Mutating a minibinder against an ASCH domain-containing protein

The target, an ASCH domain-containing protein from Bacilli, or possibly one domain of it: MMSNQFLSELIEIPENYRKVSKTNEKRNNQTVEIRRYQVAGEYTYNGPRIIEVVGSGKLISLKNLTTVPVGRLLTAEKAQILAVQLFAKAHPAYAKGLSFIRIEQQERSFWDVEGKLQTFPVQWVKFAHQNGSYNWVTLGATGVLIELEIDSRWDYFRGRRKTEMWDNDDWVLAREGKGPQLASPNALA

The starting minibinder, 63 residues long: EKEIIDNIKVEEIDHPKDGKVTLQGYDKDGKPLPPLVFDKDDPEFKKLTEEHKKEIIYQAALI

Predicted structure:
């Protein structure tokens, strides 16, 4: 209930969405709560969804894949400004340690309620933190927040992500023995 | 890319209170690259040569 109020300050939550799953897991050797939102019913992996990972009462990561955003992507400059503002809003003290690295155009996908793959462009806005982590905001058309993540750790000796990927449904399926491991450079599940 | 790696300057910043070390890289123009943080006692970190440190700093900027 309190998390819905904060979450609604960052993204638009569809009125028919409910918290349909809540689990406790480890991320970077810390306890986090994984909350999944969909229409009422059994959670559908990789369908339209909102996933938030919360640790110590703070948002650690967010995935917002409910609809395809309509319109045009922001200019790179505006996307960077918005990403800085979103980190400052979500994590004002932590954000002071962030430095912009780069922005990339990428794609995101989800299977819609009719089983059709929806793919759309996004801007991935990446930051380094003085604690050695990677952090990003991902924006869809008109600046719709698609992803936010802090404190993602890299294994420089193995050349792949170290931090658990609880907001990635394919990673979760692999972790549960219900799907294949994701390829490098994703974290091992 | 070997030329880019060779031109990287590396500053090692010790954090004795928590046993960490930061590798802060700078490119040929003096601009800071993303910092890397390691446990000072990590055997894999202790094995790194200066050339390897520059290489992982360069690769980290591409992630």
């Amino acid at each position: 209930m309190m998390s819905n109020q904060f979450l609604s300050e960052l993204i638009e939550i569809p009125e028919n969405y409910r918290k349909v799953s809540k689990t406790n897991e480890k991320r970077n050797n810390q306890t986090v709560e994984i909350r999944r939102y969909q229409v009422a019913g059994e959670y559908t992996y990789n369908g339209p969804r909102i996933i938030e990972v919360v640790g110590s009462g703070k948002l650690i990561s967010l995935k917002n894949l409910t609809t395809v955003p309509v319109g045009r992507l922001l200019t790179a400059e505006k996307a960077q400004i918005l990403a800085v503002q979103l980190f400052a809003k979500a994590h004002p003290a932590y954000a002071k340690g962030l430095s912009f690295i780069r922005i990339e155009q990428q794609e995101r996908s989800f299977w819609d309620v009719e089983g059709k793959l929806q793919t759309f462009p996004v801007q991935w806005v990446k930051f380094a933190h003085q604690n050695g982590s990677y952090n990003w905001v991902t924006l869809g058309a008109t600046g719709v927040l698609i992803e936010l993540e802090i404190d993602s750790r890299w294994d420089y000796f193995r050349g792949r992500r170290k931090t658990e990927m609880w907001d990635n449904d394919d990673w979760v399926l692999a972790r549960e023995g219900k799907g294949p491991q994701l390829a490098s450079p994703n974290a091992l599940a | 890319e070997k030329e880019i790696i060779d031109n990287i300057k590396v500053e090692e910043i010790d954090h004795p209170k928590d046993g960490k070390v930061t590798l802060q890289g700078y490119d040929k123009d003096g601009k800071p690259l993303p910092p890397l943080v390691f446990d000072k006692d990590d055997p894999e970190f202790k094995k790194l040569t200066e050339e390897h440190k520059k290489e992982i700093i360069y690769q980290a900027a591409l992630i």

The site combined target strands, bearing Ile101, Arg102, Lys126, Ala128, Tyr134 and Trp154, with loops bearing Gln130, Asn131, Tyr156, Phe157 and Arg158. Nothing here was measured; every structure and outcome was a prediction. Throughout, mutated residues belonged to the binder and their contact partners to the target.

1. The first candidate changed glutamate 44 to glutamine and phenylalanine 45 to leucine. Glu44 had touched Phe157 and formed a salt bridge with Arg158, while Phe45 had grazed Phe157. Now, with this pair, predicted binding got worse, and the start remained the running best. Gln44 kept Phe157 but lost the bridge, Leu45 made no lasting contact, and binder Ala60 lost its hydrogen bond to Tyr134. Removing either the charge or the ring could have been responsible.

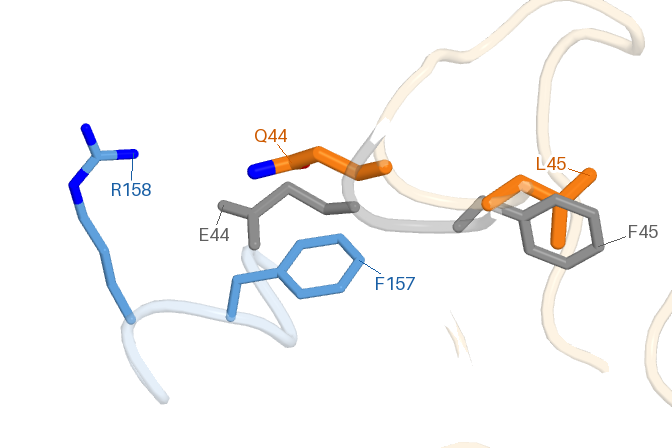
Glutamate 44 to glutamine and phenylalanine 45 to leucine, with old side chains gray, new ones orange, and target Phe157 and Arg158 blue. In every panel, a dashed line is a polar contact in that particular model; the text counts only contacts that most of the models share.

2. Next came isoleucine 57 to valine and glutamine 59 to asparagine, in the third helix, where neither had steadily touched the target. As modeled, the pair appeared to enhance binding, and it became the running best. The shorter side chains also stayed off the target, but binder Ile63 gained contact with Tyr156, suggesting an indirect effect.

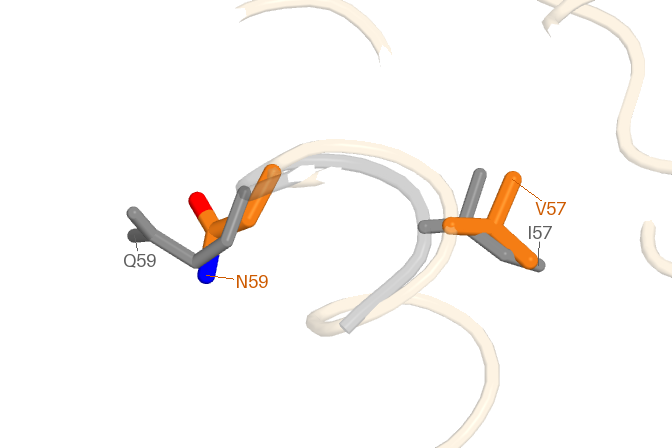
Isoleucine 57 to valine and glutamine 59 to asparagine, with no target residue close enough to draw.

3. This candidate changed phenylalanine 38 to isoleucine and leucine 62 to glutamine. Phe38, in the third strand, had rested against Tyr156 and Phe157; the Leu62 backbone had hydrogen-bonded to Arg102. Set against the running best, the variant was a far weaker predicted binder and was dropped. Ile38 reached only Phe157, while Gln62 kept the backbone bond. Losing Tyr156 may have mattered, but so may the new polarity at 62.

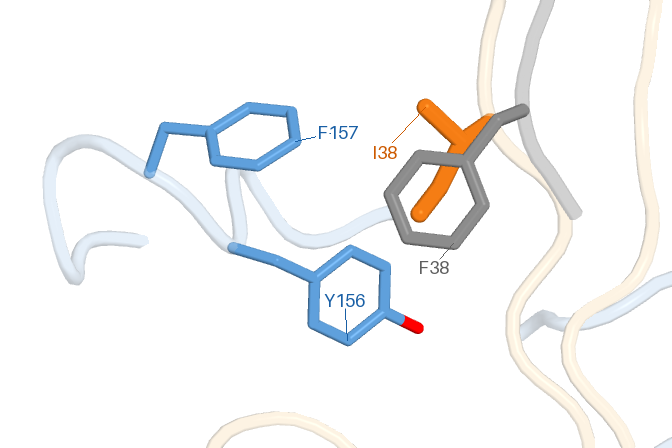
Phenylalanine 38 to isoleucine, beside target Tyr156 and Phe157.

4. Then came histidine 15 to asparagine, at a first-strand position with no stable target contact. Here, predicted binding stayed about where it was, and the mutation was not kept. Asn15 found no partner either, which probably explained the indifference.

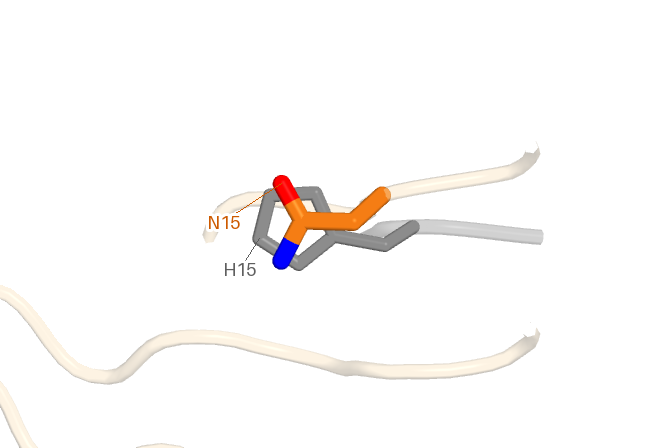
Histidine 15 to asparagine, with no target residue within drawing range.

5. Leucine 36 to isoleucine altered a third-strand residue that had leaned on Tyr156. In the model it appeared to impair binding, so Leu36 stayed. Ile36 still touched Tyr156, and binder Ile56 joined it, so the contacts did not explain the decline. Perhaps branching nearer the backbone fitted the ring less well.

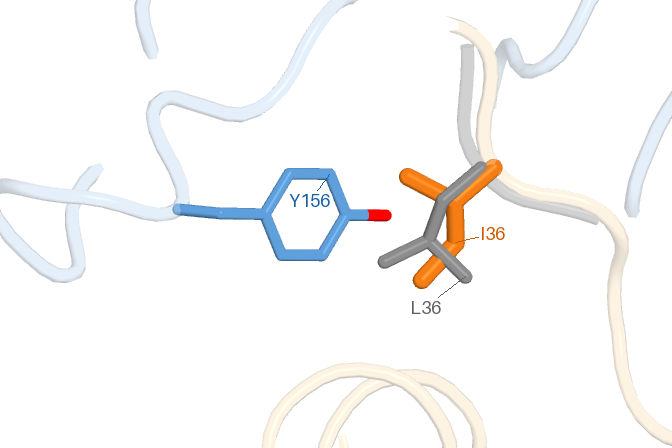
Leucine 36 to isoleucine, beside target Tyr156.

6. Phenylalanine 45 to asparagine replaced the second-helix ring that had brushed Phe157. Against the running best, this variant was a much weaker predicted binder and was set aside. It could not be placed reliably on the target. So large a loss from so light a contact suggested that Phe45 also supported the binder's own fold.

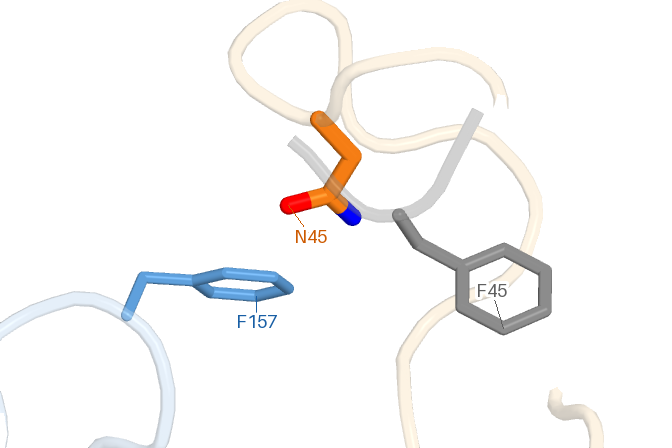
Phenylalanine 45 to asparagine, overlaid on the earlier design's pose beside target Phe157.

7. The next candidate combined valine 37 to asparagine, glutamate 44 to arginine, leucine 62 to alanine and isoleucine 63 to tyrosine. Val37 had touched Asn131 and Gly132, Glu44 had touched Phe157, and Leu62 had bonded to Arg102. Ile63 had made backbone hydrogen bonds to Arg102 and Lys126 while nestling against Tyr134, Trp154 and Tyr156. With these mutations, predicted binding got far worse, and none was kept. No dependable complex emerged. Arg44 might have repelled Arg158, or Tyr63 crowded its aromatic neighbors.

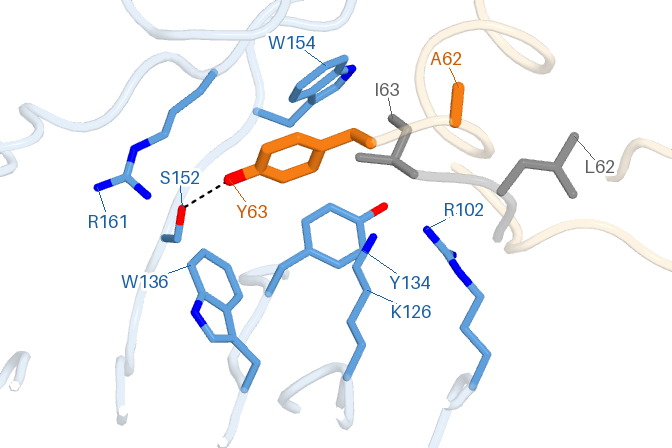
Isoleucine 63 to tyrosine and leucine 62 to alanine, among target residues including Arg102, Lys126, Tyr134 and Trp154.

8. Proline 34 to isoleucine changed a loop residue that had lain against Ile101 and Ala128. Once modeled, it appeared to enhance binding and joined the running best. Ile34 kept the same partners, while binder Ile56 replaced Ala60 against Tyr156. A larger hydrophobic side chain plausibly covered the nonpolar patch better, though freeing the backbone from proline could also have helped.

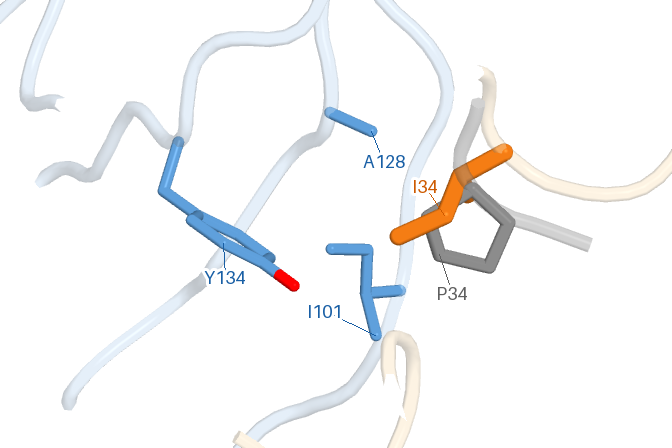
Proline 34 to isoleucine, near target Ile101, Ala128 and Tyr134.

9. Leucine 36 to tyrosine came with phenylalanine 45 to valine; the old residues had contacted Tyr156 and Phe157, respectively. Compared with the running best, this variant was predicted to bind far more weakly and was discarded. Its position on the target was uncertain. Extra bulk at 36 and lost bulk at 45 were both plausible causes.

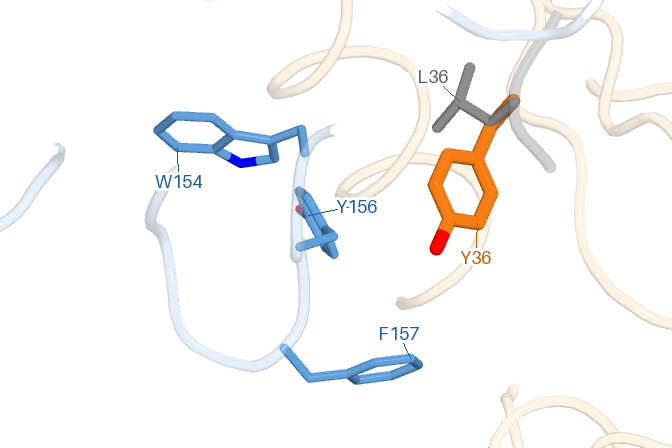
Leucine 36 to tyrosine, near target Trp154, Tyr156 and Phe157.

10. Another candidate changed isoleucine 34 to valine, leucine 36 to alanine, alanine 60 to asparagine and alanine 61 to glycine. Ile34 had touched Ile101 and Ala128, Leu36 had touched Tyr156, and the alanine backbones had bonded to Tyr134 and Arg102, respectively. For this set, computed binding got much worse, and the running best stood. No trustworthy arrangement was found. Trimming 34 and 36 probably removed hydrophobic contact, and glycine may have loosened the helix.

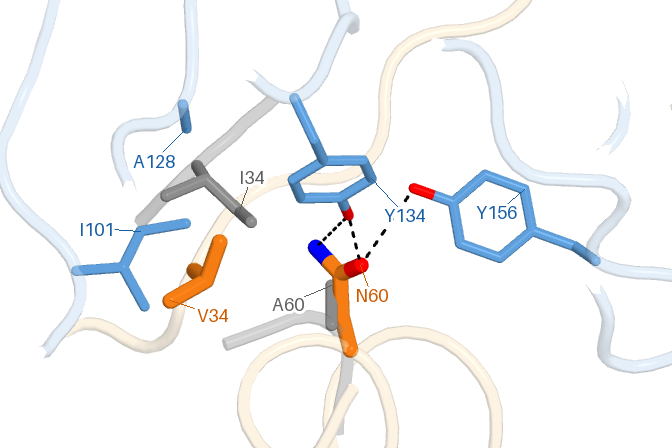
Alanine 60 to asparagine and isoleucine 34 to valine, with target Ile101, Ala128, Tyr134 and Tyr156.

11. Proline 35 to histidine was paired with isoleucine 63 to aspartate. Pro35 had touched Gln130, and Ile63 had sat among the target's aromatic rings, its backbone bonded to Arg102 and Lys126. The modeled pair appeared to impair binding severely and was dropped. The binding mode was unresolved. Burying a charge among those rings would likely be costly, although His35 could have contributed.

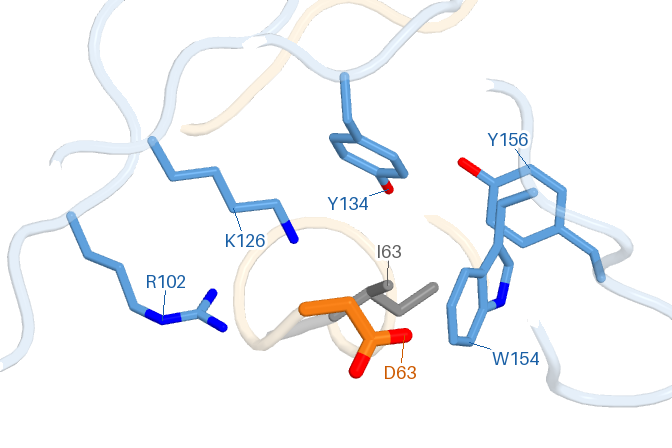
Isoleucine 63 to aspartate, with target Arg102, Lys126, Tyr134, Trp154 and Tyr156.

12. Next were isoleucine 34 to valine, proline 35 to lysine, leucine 36 to valine and leucine 62 to phenylalanine. Binder residues 34 to 36 had covered Ile101, Ala128, Gln130 and Tyr156, and Leu62 had bonded to Arg102. Beside the running best, the variant was a far weaker predicted binder and went no further. It had no convincing placement; reshaping consecutive contact residues may have spoiled their fit.

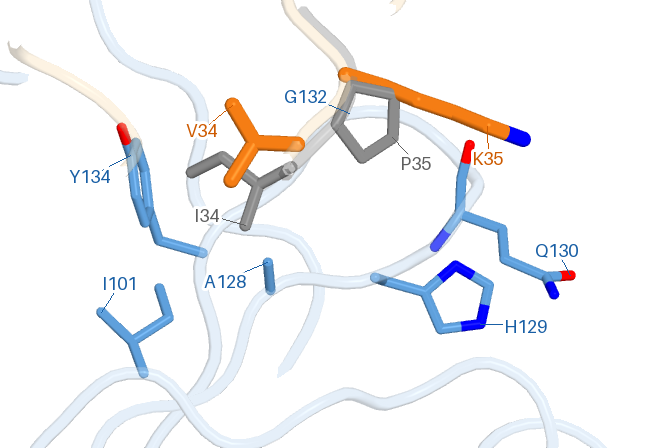
Isoleucine 34 to valine and proline 35 to lysine, overlaid on the earlier design's pose near target Ile101, Ala128 and Gln130.

13. This candidate changed histidine 15 to asparagine, phenylalanine 38 to leucine, glutamate 50 to proline and histidine 52 to glutamine. Only Phe38 had steadily touched the target, at Tyr156 and Phe157. Now, with this combination, predicted binding got better, and all four were carried forward. Leu38 kept both partners, and the others stayed off the target. Binder Asp42 gained contact with Phe157 and a salt bridge to Arg158, perhaps outweighing the approach of binder Lys20 to the like-charged Lys162. No single mutation could be credited.

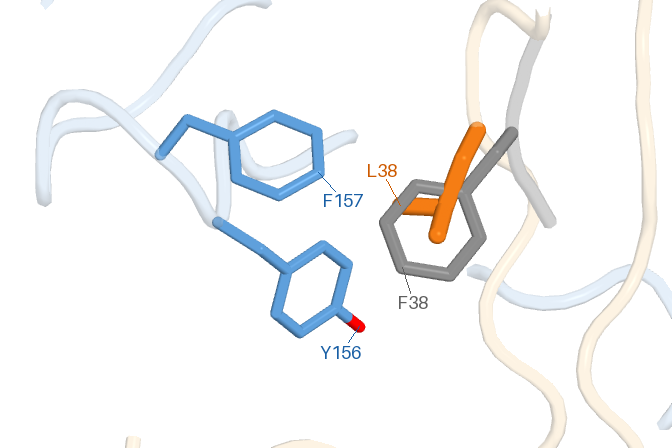
Phenylalanine 38 to leucine, beside target Tyr156 and Phe157.

14. Leucine 38 to valine shortened that same contact with Tyr156 and Phe157. As modeled, it appeared to leave binding essentially unaffected, and Leu38 stayed. Val38 still reached both rings, while binder Asp42 neared the like-charged Asp155. Apparently a small, branched side chain could suffice here.

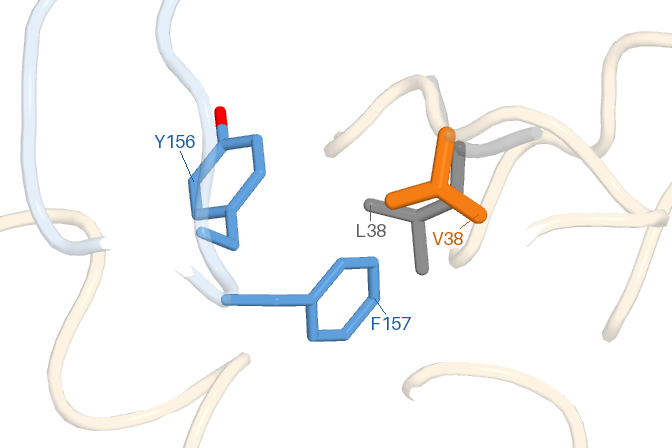
Leucine 38 to valine, beside target Tyr156 and Phe157.

15. Leucine 36 to tyrosine returned, with valine 37 to alanine. Leu36 had pressed on Tyr156, and Val37 had skimmed Asn131, Gly132 and Arg153. Set against the running best, this was a far weaker predicted binder and was not kept. No reliable complex formed in the model. Crowding by Tyr36 seemed plausible, though it was never tested alone.

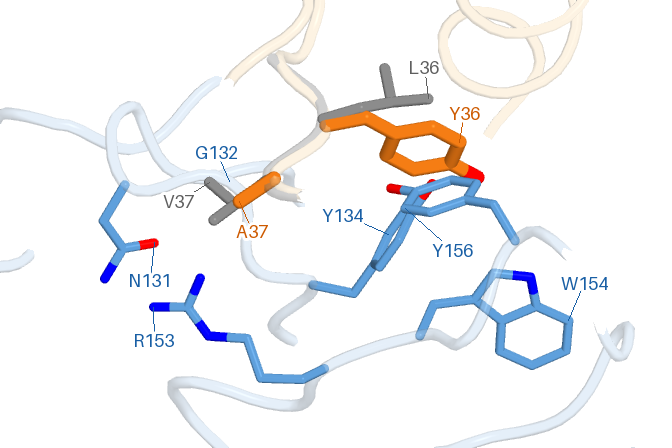
Leucine 36 to tyrosine and valine 37 to alanine, overlaid on the earlier design's pose near target Asn131, Gly132, Arg153 and Tyr156.

The overall best was candidate 13: EKEIIDNIKVEEIDNPKDGKVTLQGYDKDGKPLIPLVLDKDDPEFKKLTPEQKKEIVYNAALI

It carried Asn15, Ile34, Leu38, Pro50, Gln52, Val57 and Asn59, and was predicted to bind far better than the start, through a confidently modeled interface.

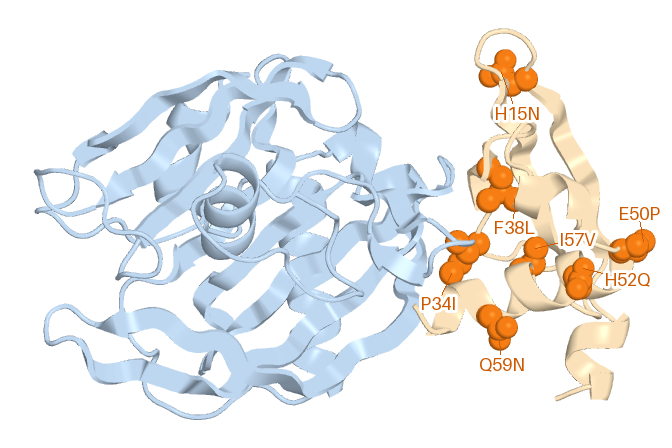
The final complex, with the target pale blue, the binder pale orange, and side chains differing from the start as orange spheres.

So what did this target want? The predictions favored hydrophobic cover for its Tyr156 and Phe157, supplied by binder Leu36, Leu38, Phe45, Leu48 and Ile56, with valine also tolerated at 38. They preferred isoleucine to proline at 34, against Ile101 and Ala128, and were consistent with keeping an acidic residue near Arg158. At the binder's tail, the best model retained backbone hydrogen bonds from Ala60, Ala61 and Ile63, with the nonpolar Ile63 against Tyr134 and Trp154.

The predictions argued most directly against disturbing Leu36, even with isoleucine, or making Phe45 small and polar. Substitutions at 35, 37, 44 and 60 to 63 also fared poorly, but only in combinations, so their individual costs remained uncertain.